# Nanobody variants against a Pseudomonadota nucleotidyltransferase substrate binding protein

The target is a nucleotidyltransferase substrate binding protein from Pseudomonadota, or possibly one domain of it.

Target sequence: MSELSFEALELSIAALEQGLIEHEQYPQLLTVRDGVIQRFEIAMDVSRQLMIRVLKEVFSLDAASAQKDTIREAAKFGLIADAEAWMGHLAARNRTSHTYDSEIAEQVFSHIPSFLPDARDLLQRLRTHAA

Starting nanobody and first reference, numbered sequentially along the chain: EVQLVESGGRLVRTGGSLRLSCAASGRTDGIAVMGWFRQAPGKEREVVAAIFWDGGQTWHADFVKGRFTISRDNAKNTVYLQMNSLKPEDTAVYYCAALSSNDDTGEVPLYWGQGTQVTVSS

A model of the two together, with the target as the first chain:
């Protein structure tokens, strides 16, 4: 039985944390802001990928349900505490394809600090269920 | 699609220095982050340091802060871990990892090297 590995989420959280720290030091540099947005994209994609894997492999949810209703199913099975918050994170992630528009970039960026503690919580819950 | 090969692990004395290398090959154009993890016997694998492919920004875990430095050579698709002031607690297998993203599928696979043993003697 293959072991579930959560290091991708751990790495993406570290990347996002460092980007936010750098932004605090250089808040006027748009390249730093855009780097944070890119790291958020990656971390959110990794989070969803791992939720889907655990729903399928640990909880035996069929692939279609895991992919279609990832956030709701993750909340149902205790992988996340707040489905509404995660729907907001997903909405912000979906808008990242439009962040060359500066207003959209600022909206996405302003959301990202709320994602980070939820991502840390997800990592802890994933380790608990798979350990 | 990404192959990672570590090298440089060996036995060193407490207080010594060592440089690990990780060469990436294959489909490297999707790499977003590379990093080093370590796993000591009986412990979980833990992240040590990371470097972002674009821009070269780095991150280091608190337990290695000031002692280890991650860097990269873009021309060779190689990352390094310079390890100074080594302690017996640093004894572990060190693994290189690469987080790659595929915009077409939305997948973010994580690739691993085979590991290289670092042993720090008293």
């Amino acid at each position: 039985m293959s072991e579930l590995s959560f290091e991708a989420l751990e790495l993406s959280i570290a990347a996002l944390e460092q980007g936010l720290i750098e932004h605090e030091q250089y808040p006027q540099l748009l390249t730093v802001r855009d780097g944070v947005i890119q790291r958020f994209e990656i971390a959110m994609d990794v989070s969803r990928q791992l939720m889907i894997r655990v729903l399928k492999e640990v909880f035996s949810l069929d692939a279609a349900s895991a992919q279609k209703d990832t956030i709701r199913e993750a909340a149902k099975f205790g992988l996340i505490a707040d489905a509404e918050a995660w729907m907001g994170h997903l909405a912000a992630r979906n808008r990242t394809s439009h962040t060359y528009d500066s207003e959209i970039a600022e909206q996405v960026f302003s959301h990202i600090p709320s994602f980070l503690p939820d991502a840390r919580d997800l990592l802890q819950r994933l380790r608990t269920h798979a350990a | 699609e990404v192959q990672l090969v570590e090298s440089g692990g060996r036995l060193v004395r407490t207080g010594g220095s060592l440089r690990l290398s990780c060469a990436a090959s294959g489909r490297t154009d999707g790499i977003a982050v590379m990093g080093w993890f370590r796993q000591a016997p009986g412990k979980e694998r833990e992240v040590v340091a990371a470097i972002f492919w674009d821009g070269g920004q780095t991150w280091h875990a608190d337990f290695v802060k000031g002692r280890f430095t991650i860097s990269r050579d873009n021309a060779k698709n190689t990352v390094y871990l310079q390890m100074n002031s080594l302690k017996p607690e640093d004894t572990a297998v060190y693994y290189c990892a690469a987080l790659s993203s595929n915009d077409d599928t939305g997948e973010v696979p994580l690739y691993w090297g085979q590991g290289t043993q670092v042993t720090v003697s008293s």

All structures and binding effects described here are computed predictions, not measurements.

## 1. Q57V and P109T

Q57V in CDR2 and P109T in CDR3 together leave predicted binding unchanged. Binder Q57 hydrogen bonds to target E22 and R39, whereas valine simply rests against both and against target Q18. Position 109 stays peripheral, grazing target Q49 as proline and E3 as threonine. The hydrogen bonds appear dispensable, although the two substitutions could offset each other. Neither is kept.

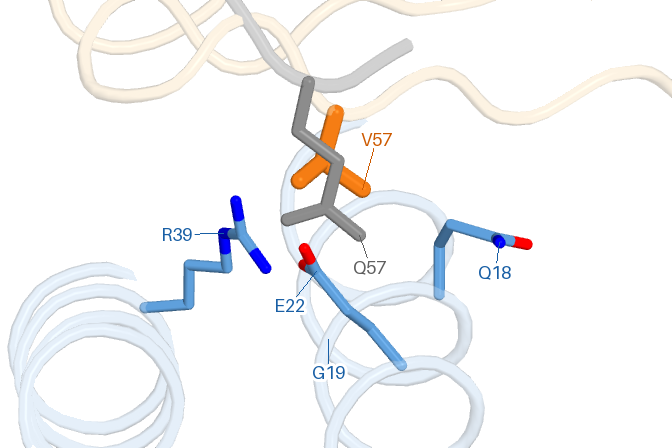
Q57V beside target Q18, G19, E22 and R39, with the old side chain in gray, the new one in orange and target residues in blue. Here and below, any dashes link polar atoms that lie close in one sampled model; the text follows the consensus of the predictions, so the two can differ.

## 2. F52Y and E107L

With F52Y in CDR2 and E107L in CDR3, predicted binding is about the same. Tyrosine preserves the ring's contacts with target A15 and R39 and adds hydrogen bonds to the backbone of A14 and A15. Binder L107 lies against target Q49, which the glutamate only brushes. These additions bring no net benefit, perhaps because burying a hydroxyl costs about what its bonds repay. The reference stands.

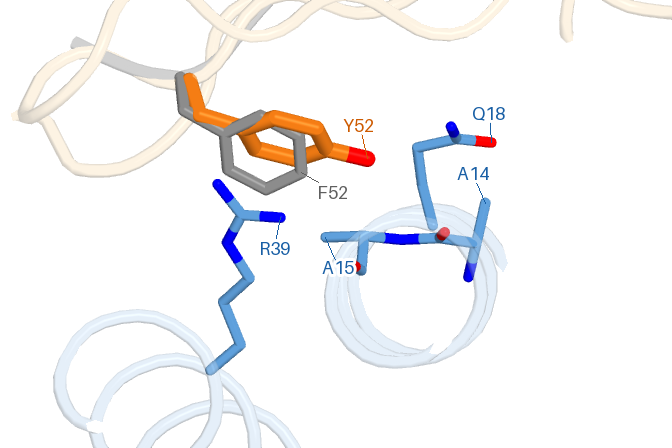
F52Y with target A14, A15, Q18 and R39.

## 3. L110Y

L110Y in CDR3 reduces predicted binding. The leucine sits against E7 and A8 on the target's first helix, and with tyrosine the nanobody cannot be placed reliably. A longer, rigid ring with a polar tip probably fits poorly so close to the helix. L110 stays.

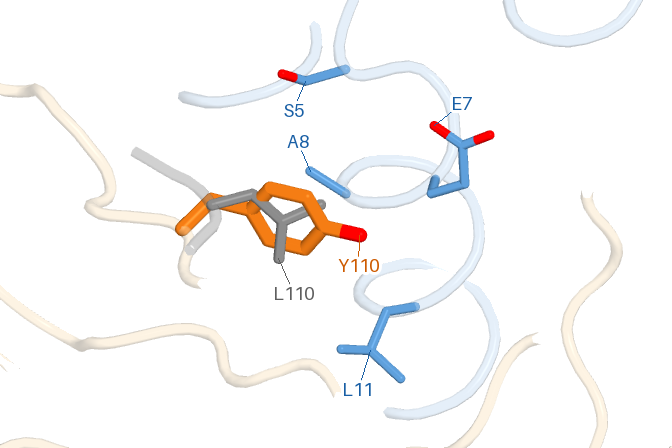
L110Y near target S5, E7, A8 and L11.

## 4. F52S and L99M

Pairing F52S in CDR2 with L99M in CDR3 greatly reduces predicted binding. In the reference, binder F52 covers target A15 and R39, and binder L99 meets target A8. The variant has no dependable binding geometry and is dropped. Serine removes a broad aromatic surface and methionine replaces a branched side chain with a flexible one, but this pair alone cannot apportion the loss.

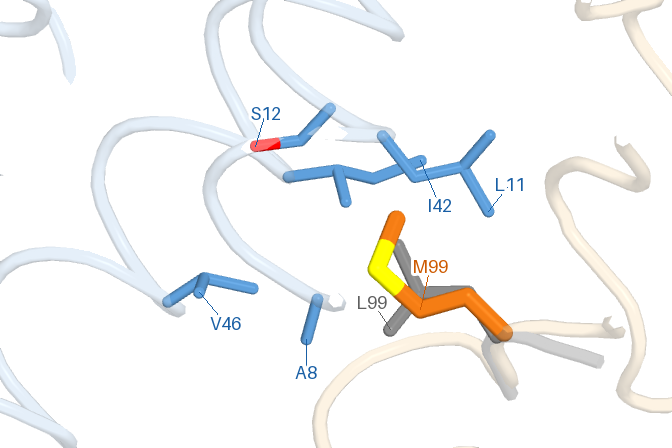
L99M among target A8, L11, S12, I42 and V46.

## 5. V33I and T58A

V33I in CDR1 and T58A in CDR2 together improve predicted binding. Binder position 33 contacts target L11 before and after, while position 58 only skims target Q18 in either form. Isoleucine's extra carbon may fill the hydrophobic space beside L11 more fully, but the contact partners are the same and neither substitution is tested alone. Both enter the new reference.

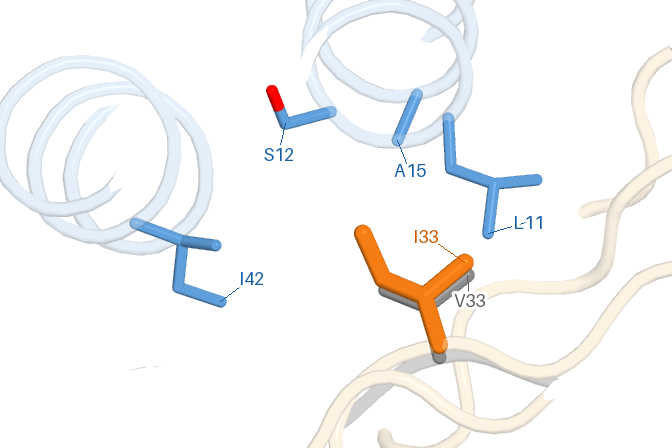
V33I facing target L11, S12, A15 and I42.

## 6. I33L

After I33L in CDR1, predicted binding is sharply reduced. Isoleucine leans on target L11, whereas the leucine variant yields no trustworthy model of the complex. The two residues match in size and are similarly hydrophobic, so shape is the likely cause. Valine and isoleucine both branch at the beta carbon, next to the backbone, while leucine branches one carbon farther out. I33 is retained.

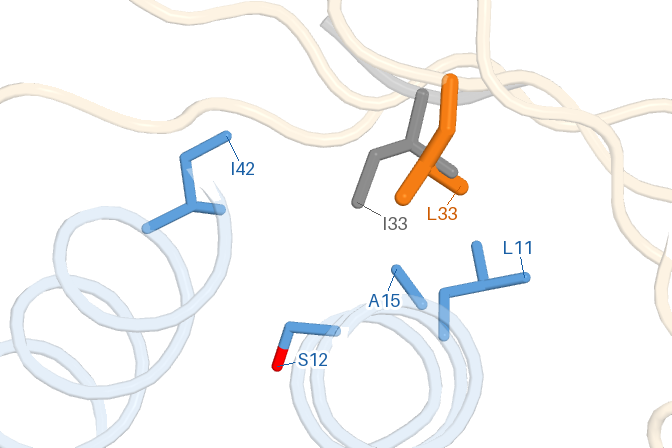
I33L with target L11, S12, A15 and I42.

## 7. W59M

W59M in CDR2 makes no appreciable difference to predicted binding. Tryptophan lies over target A14, and methionine reaches both A14 and Q18. A flexible hydrophobic chain seems able to cover this part of the helix as well as an aromatic ring does. With nothing gained, the reference keeps W59.

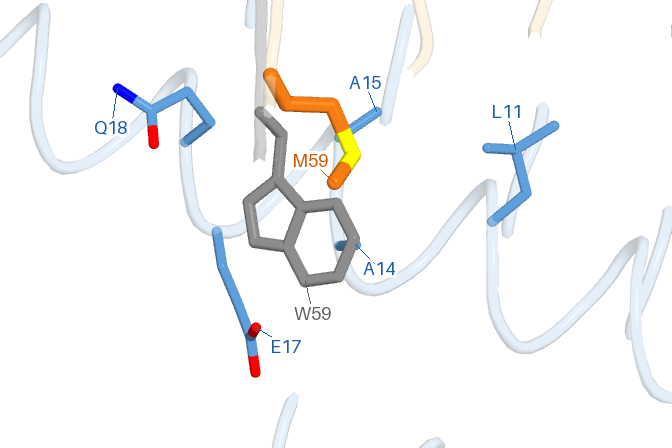
W59M alongside target L11, A14, A15, E17 and Q18.

## 8. G35M

The CDR1 substitution G35M gives reduced predicted binding. Glycine makes marginal contact with target L11, and methionine only grazes target A8 as the nanobody shifts position. Binder I33 and F37 lose target L11, and binder L99 loses target A8. In exchange, binder A32 and F52 meet target I42, and binder V47 meets target E7.

The absence of a side chain at 35 probably lets the helix settle against the neighboring hydrophobic residues, and the replacement contacts apparently do not compensate. G35 remains.

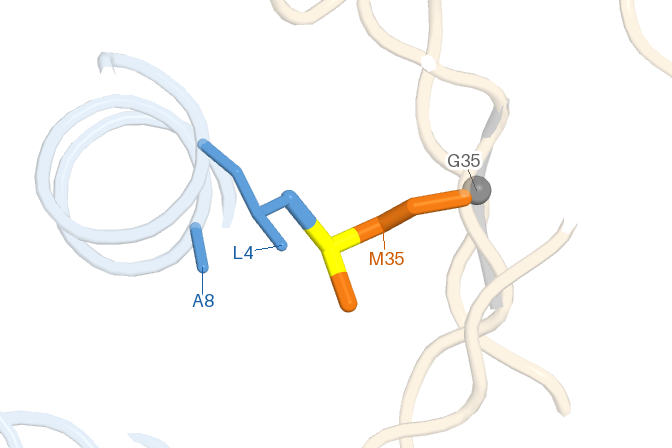
G35M near target L4 and A8, with the old binder superimposed on the new pose.

## 9. W59S and L99Y

When W59S in CDR2 accompanies L99Y in CDR3, predicted binding is greatly reduced. The reference sets binder W59 against target A14 and binder L99 against target A8 and V46, but the variant's placement is uncertain. Serine may leave A14 uncovered where tryptophan and methionine both reach it, and tyrosine may crowd the space between two target helices. Either or both could be responsible, and neither is carried forward.

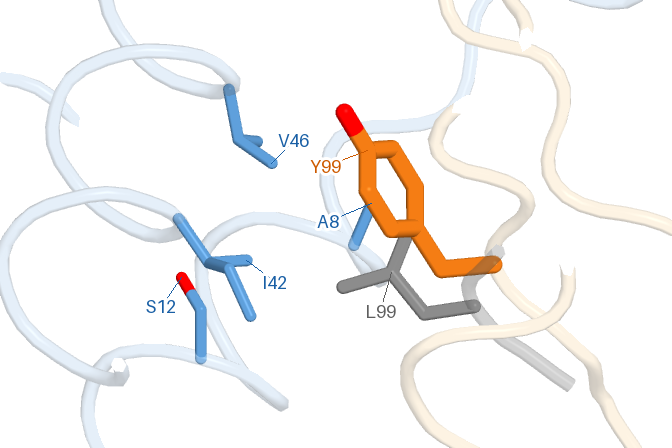
L99Y among target A8, S12, I42 and V46.

## 10. L99M

On its own, L99M reduces predicted binding. Leucine spans target A8 and V46, which lie on different helices. Methionine contacts A8, L11 and S12, all on the first helix, so it may sacrifice a snug fit between the two. The larger loss in variant 4 suggests that F52S also does harm, although that variant comes from an earlier reference. L99 is kept.

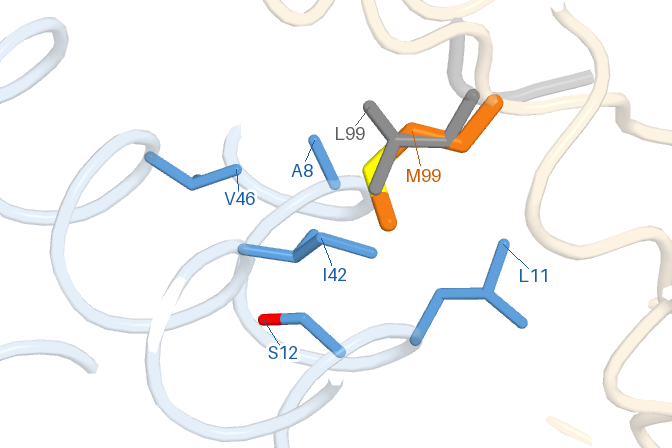
L99M with target A8, L11, S12, I42 and V46.

## 11. V108I

V108I in CDR3 leaves predicted binding essentially unchanged. Valine touches target D45, V46 and Q49, while isoleucine fits against I42 and V46, and both make a backbone hydrogen bond to Q49. Binder V47 also picks up contact with target E10. The site appears to accept either beta-branched residue, and V108 stays in the reference.

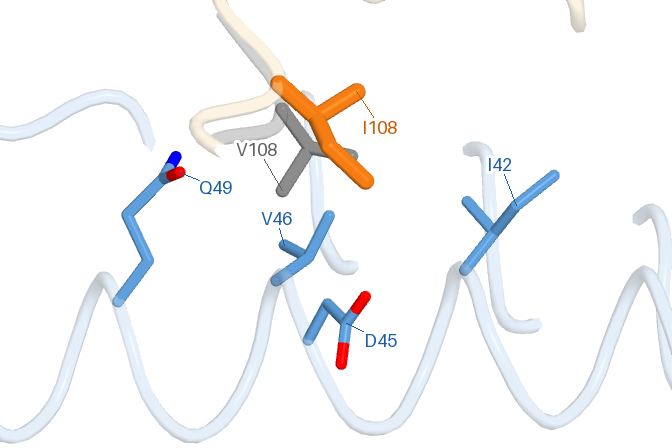
V108I beside target I42, D45, V46 and Q49.

## 12. L99N

With L99N in CDR3, predicted binding is strongly reduced. Leucine's contacts with target A8 and V46 give way to a complex too uncertain to interpret. Asparagine has roughly leucine's shape, but its amide would have to shed water beside side chains that offer no hydrogen bonds. Taken with L99M, this suggests that the position needs both hydrophobicity and a particular shape. The variant is set aside.

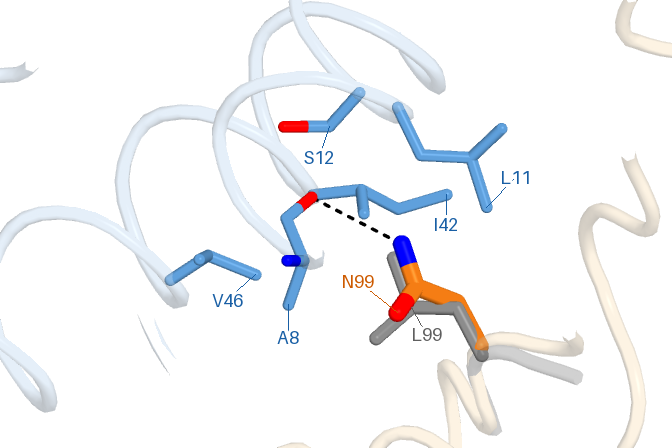
L99N surrounded by target A8, L11, S12, I42 and V46.

## 13. Y111Q

Y111Q, at the end of CDR3, has no clear effect on predicted binding. Tyrosine just brushes target S2, and glutamine makes no persistent contact with the target. The ring seems to contribute little in this reference, which remains as it is.

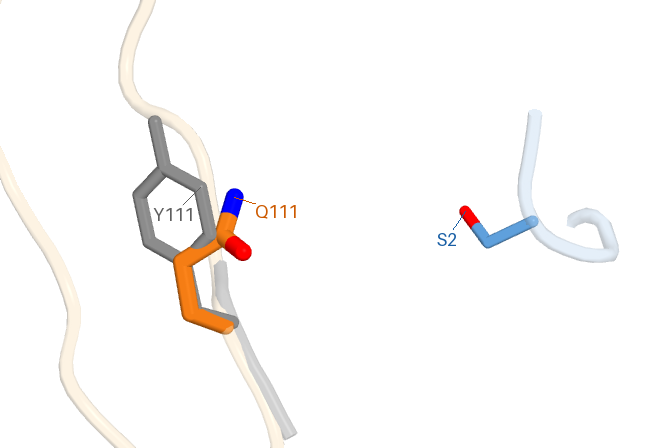
Y111Q near target S2.

## 14. D103R

D103R in CDR3 greatly improves predicted binding. Aspartate has no lasting contact with the target, whereas arginine lies along target E41 and forms a salt bridge with it. This helix presents both E41 and D45, so a long, positive side chain plausibly suits it better than a short, negative one. Relief of charge repulsion may add to the benefit. This variant becomes the reference.

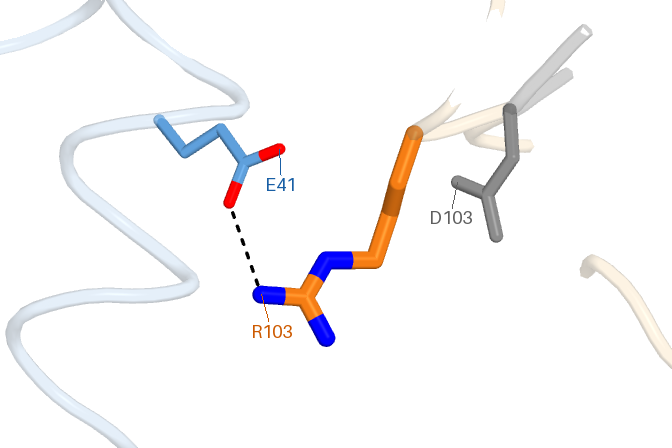
D103R with target E41.

## 15. P109D

With P109D in CDR3, predicted binding is improved by a wide margin. Proline has no stable target partner here, while aspartate hydrogen bonds to target S2 near the N terminus.

Other contacts rearrange as well. The backbone hydrogen bond to target Q49 passes from binder V108 to G106, V108 gains contact with target L4, and framework E44 forms a salt bridge with target R127. Binder R103 loses its close packing against target E41 but keeps the salt bridge. The gain could come from the new bonds or from freeing the loop of proline's backbone constraint. P109D joins the reference.

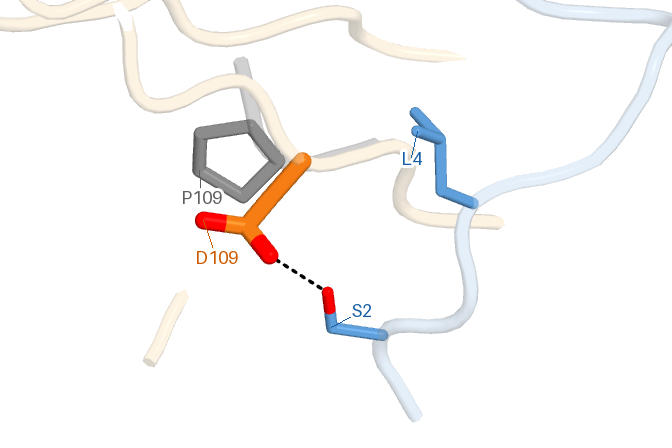
P109D beside target S2 and L4.

## 16. G106K

G106K in CDR3 leaves predicted binding about level. In place of glycine's backbone hydrogen bond to target Q49, lysine runs along target D45 and R93 and hydrogen bonds to N94. The salt bridge between binder E44 and target R127 disappears. Gains and losses may cancel, and a positive charge beside both an aspartate and an arginine has mixed prospects. The substitution is not adopted.

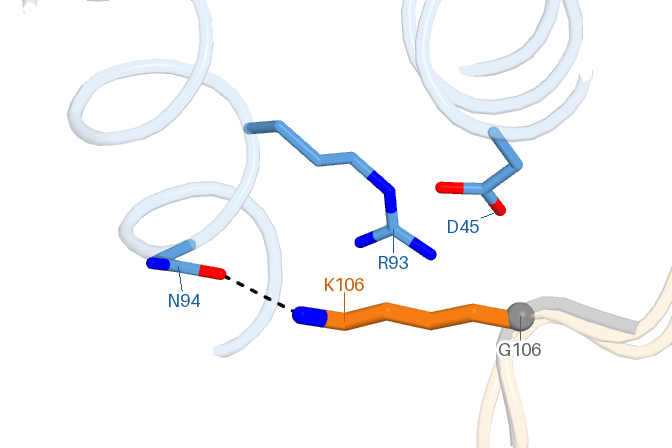
G106K near target D45, R93 and N94.

## 17. G106T

For G106T, predicted binding is likewise unchanged. Threonine keeps the backbone hydrogen bond to target Q49, touches D45 and hydrogen bonds to R48, while binder E44 again loses target R127. Position 106 evidently has room for quite different side chains, but their added contacts bring no net advantage. The reference retains glycine.

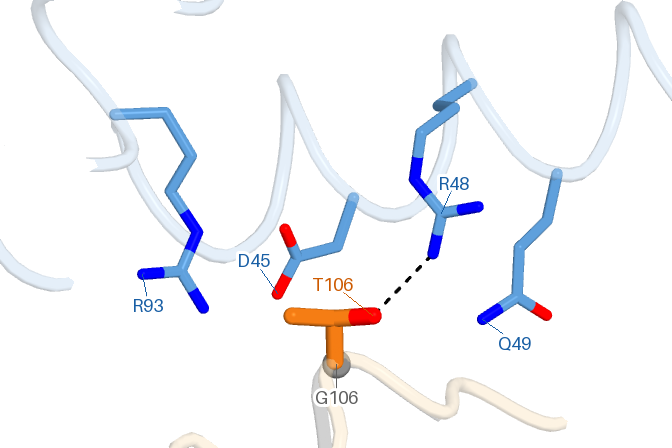
G106T among target D45, R48, Q49 and R93.

## 18. D109K

The charge reversal D109K in CDR3 leaves predicted binding about the same. Lysine only skims target S2 and L4, and both the hydrogen bond to S2 and the salt bridge from binder E44 to target R127 are lost. Neither those bonds nor the negative charge therefore seems essential to the gain in variant 15.

Removing proline is the likelier explanation, with one caveat: P109T brings no gain in variant 1, where it is paired with Q57V in a design lacking R103. The benefit may depend on the replacement or on the rest of the binder. D109 is kept.

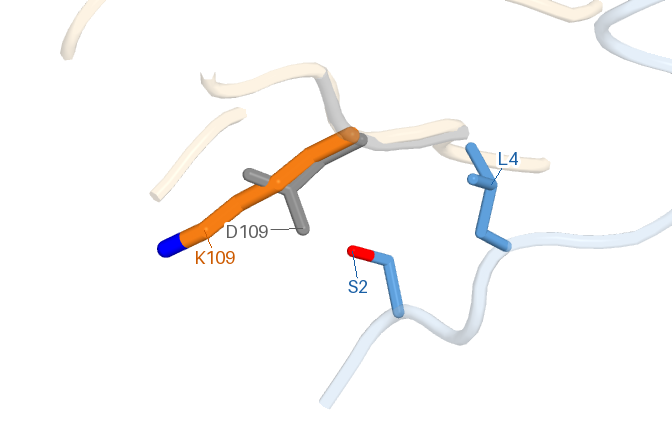
D109K with target S2 and L4.

## The best-ranked design and what the target wants

Variant 15 is the best design overall. It carries V33I, T58A, D103R and P109D, and its predicted binding is greatly improved over the start, with a confidently modelled interface.

Final sequence: EVQLVESGGRLVRTGGSLRLSCAASGRTDGIAIMGWFRQAPGKEREVVAAIFWDGGQAWHADFVKGRFTISRDNAKNTVYLQMNSLKPEDTAVYYCAALSSNRDTGEVDLYWGQGTQVTVSS

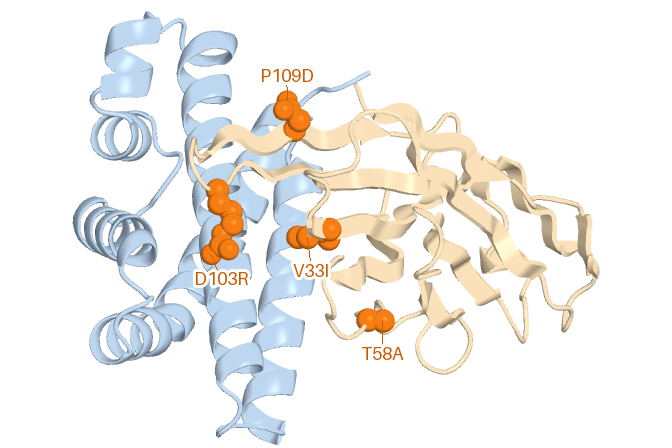
The whole final complex, with the target in pale blue, the binder in pale orange and the side chains that differ from the start as orange spheres.

The predictions favor a closely fitted hydrophobic surface against target A8, L11 and A15 and, on a neighboring helix, V46. On the binder, this means a beta-branched residue at 33, glycine at 35 and leucines at 99 and 110, with valine or isoleucine at 108. An aromatic ring at 52 and a large hydrophobic residue at 59 also appear preferable, though serine at either site is tested only alongside another substitution. Framework F37 and W112 contact target E7, and F37 also meets L11, but neither is varied.

Around this core, the predictions favor arginine at binder 103 to pair with target E41, and aspartate or lysine over proline at binder 109. Binder positions 57, 106, 107 and 111 appear tolerant of the substitutions tried, and an extra modelled contact there need not mean better predicted binding.

The changes to avoid are those that disturb the core: added bulk at binder 35, tyrosine at 110, a polar residue at 99, and even seemingly conservative substitutions such as I33L and L99M.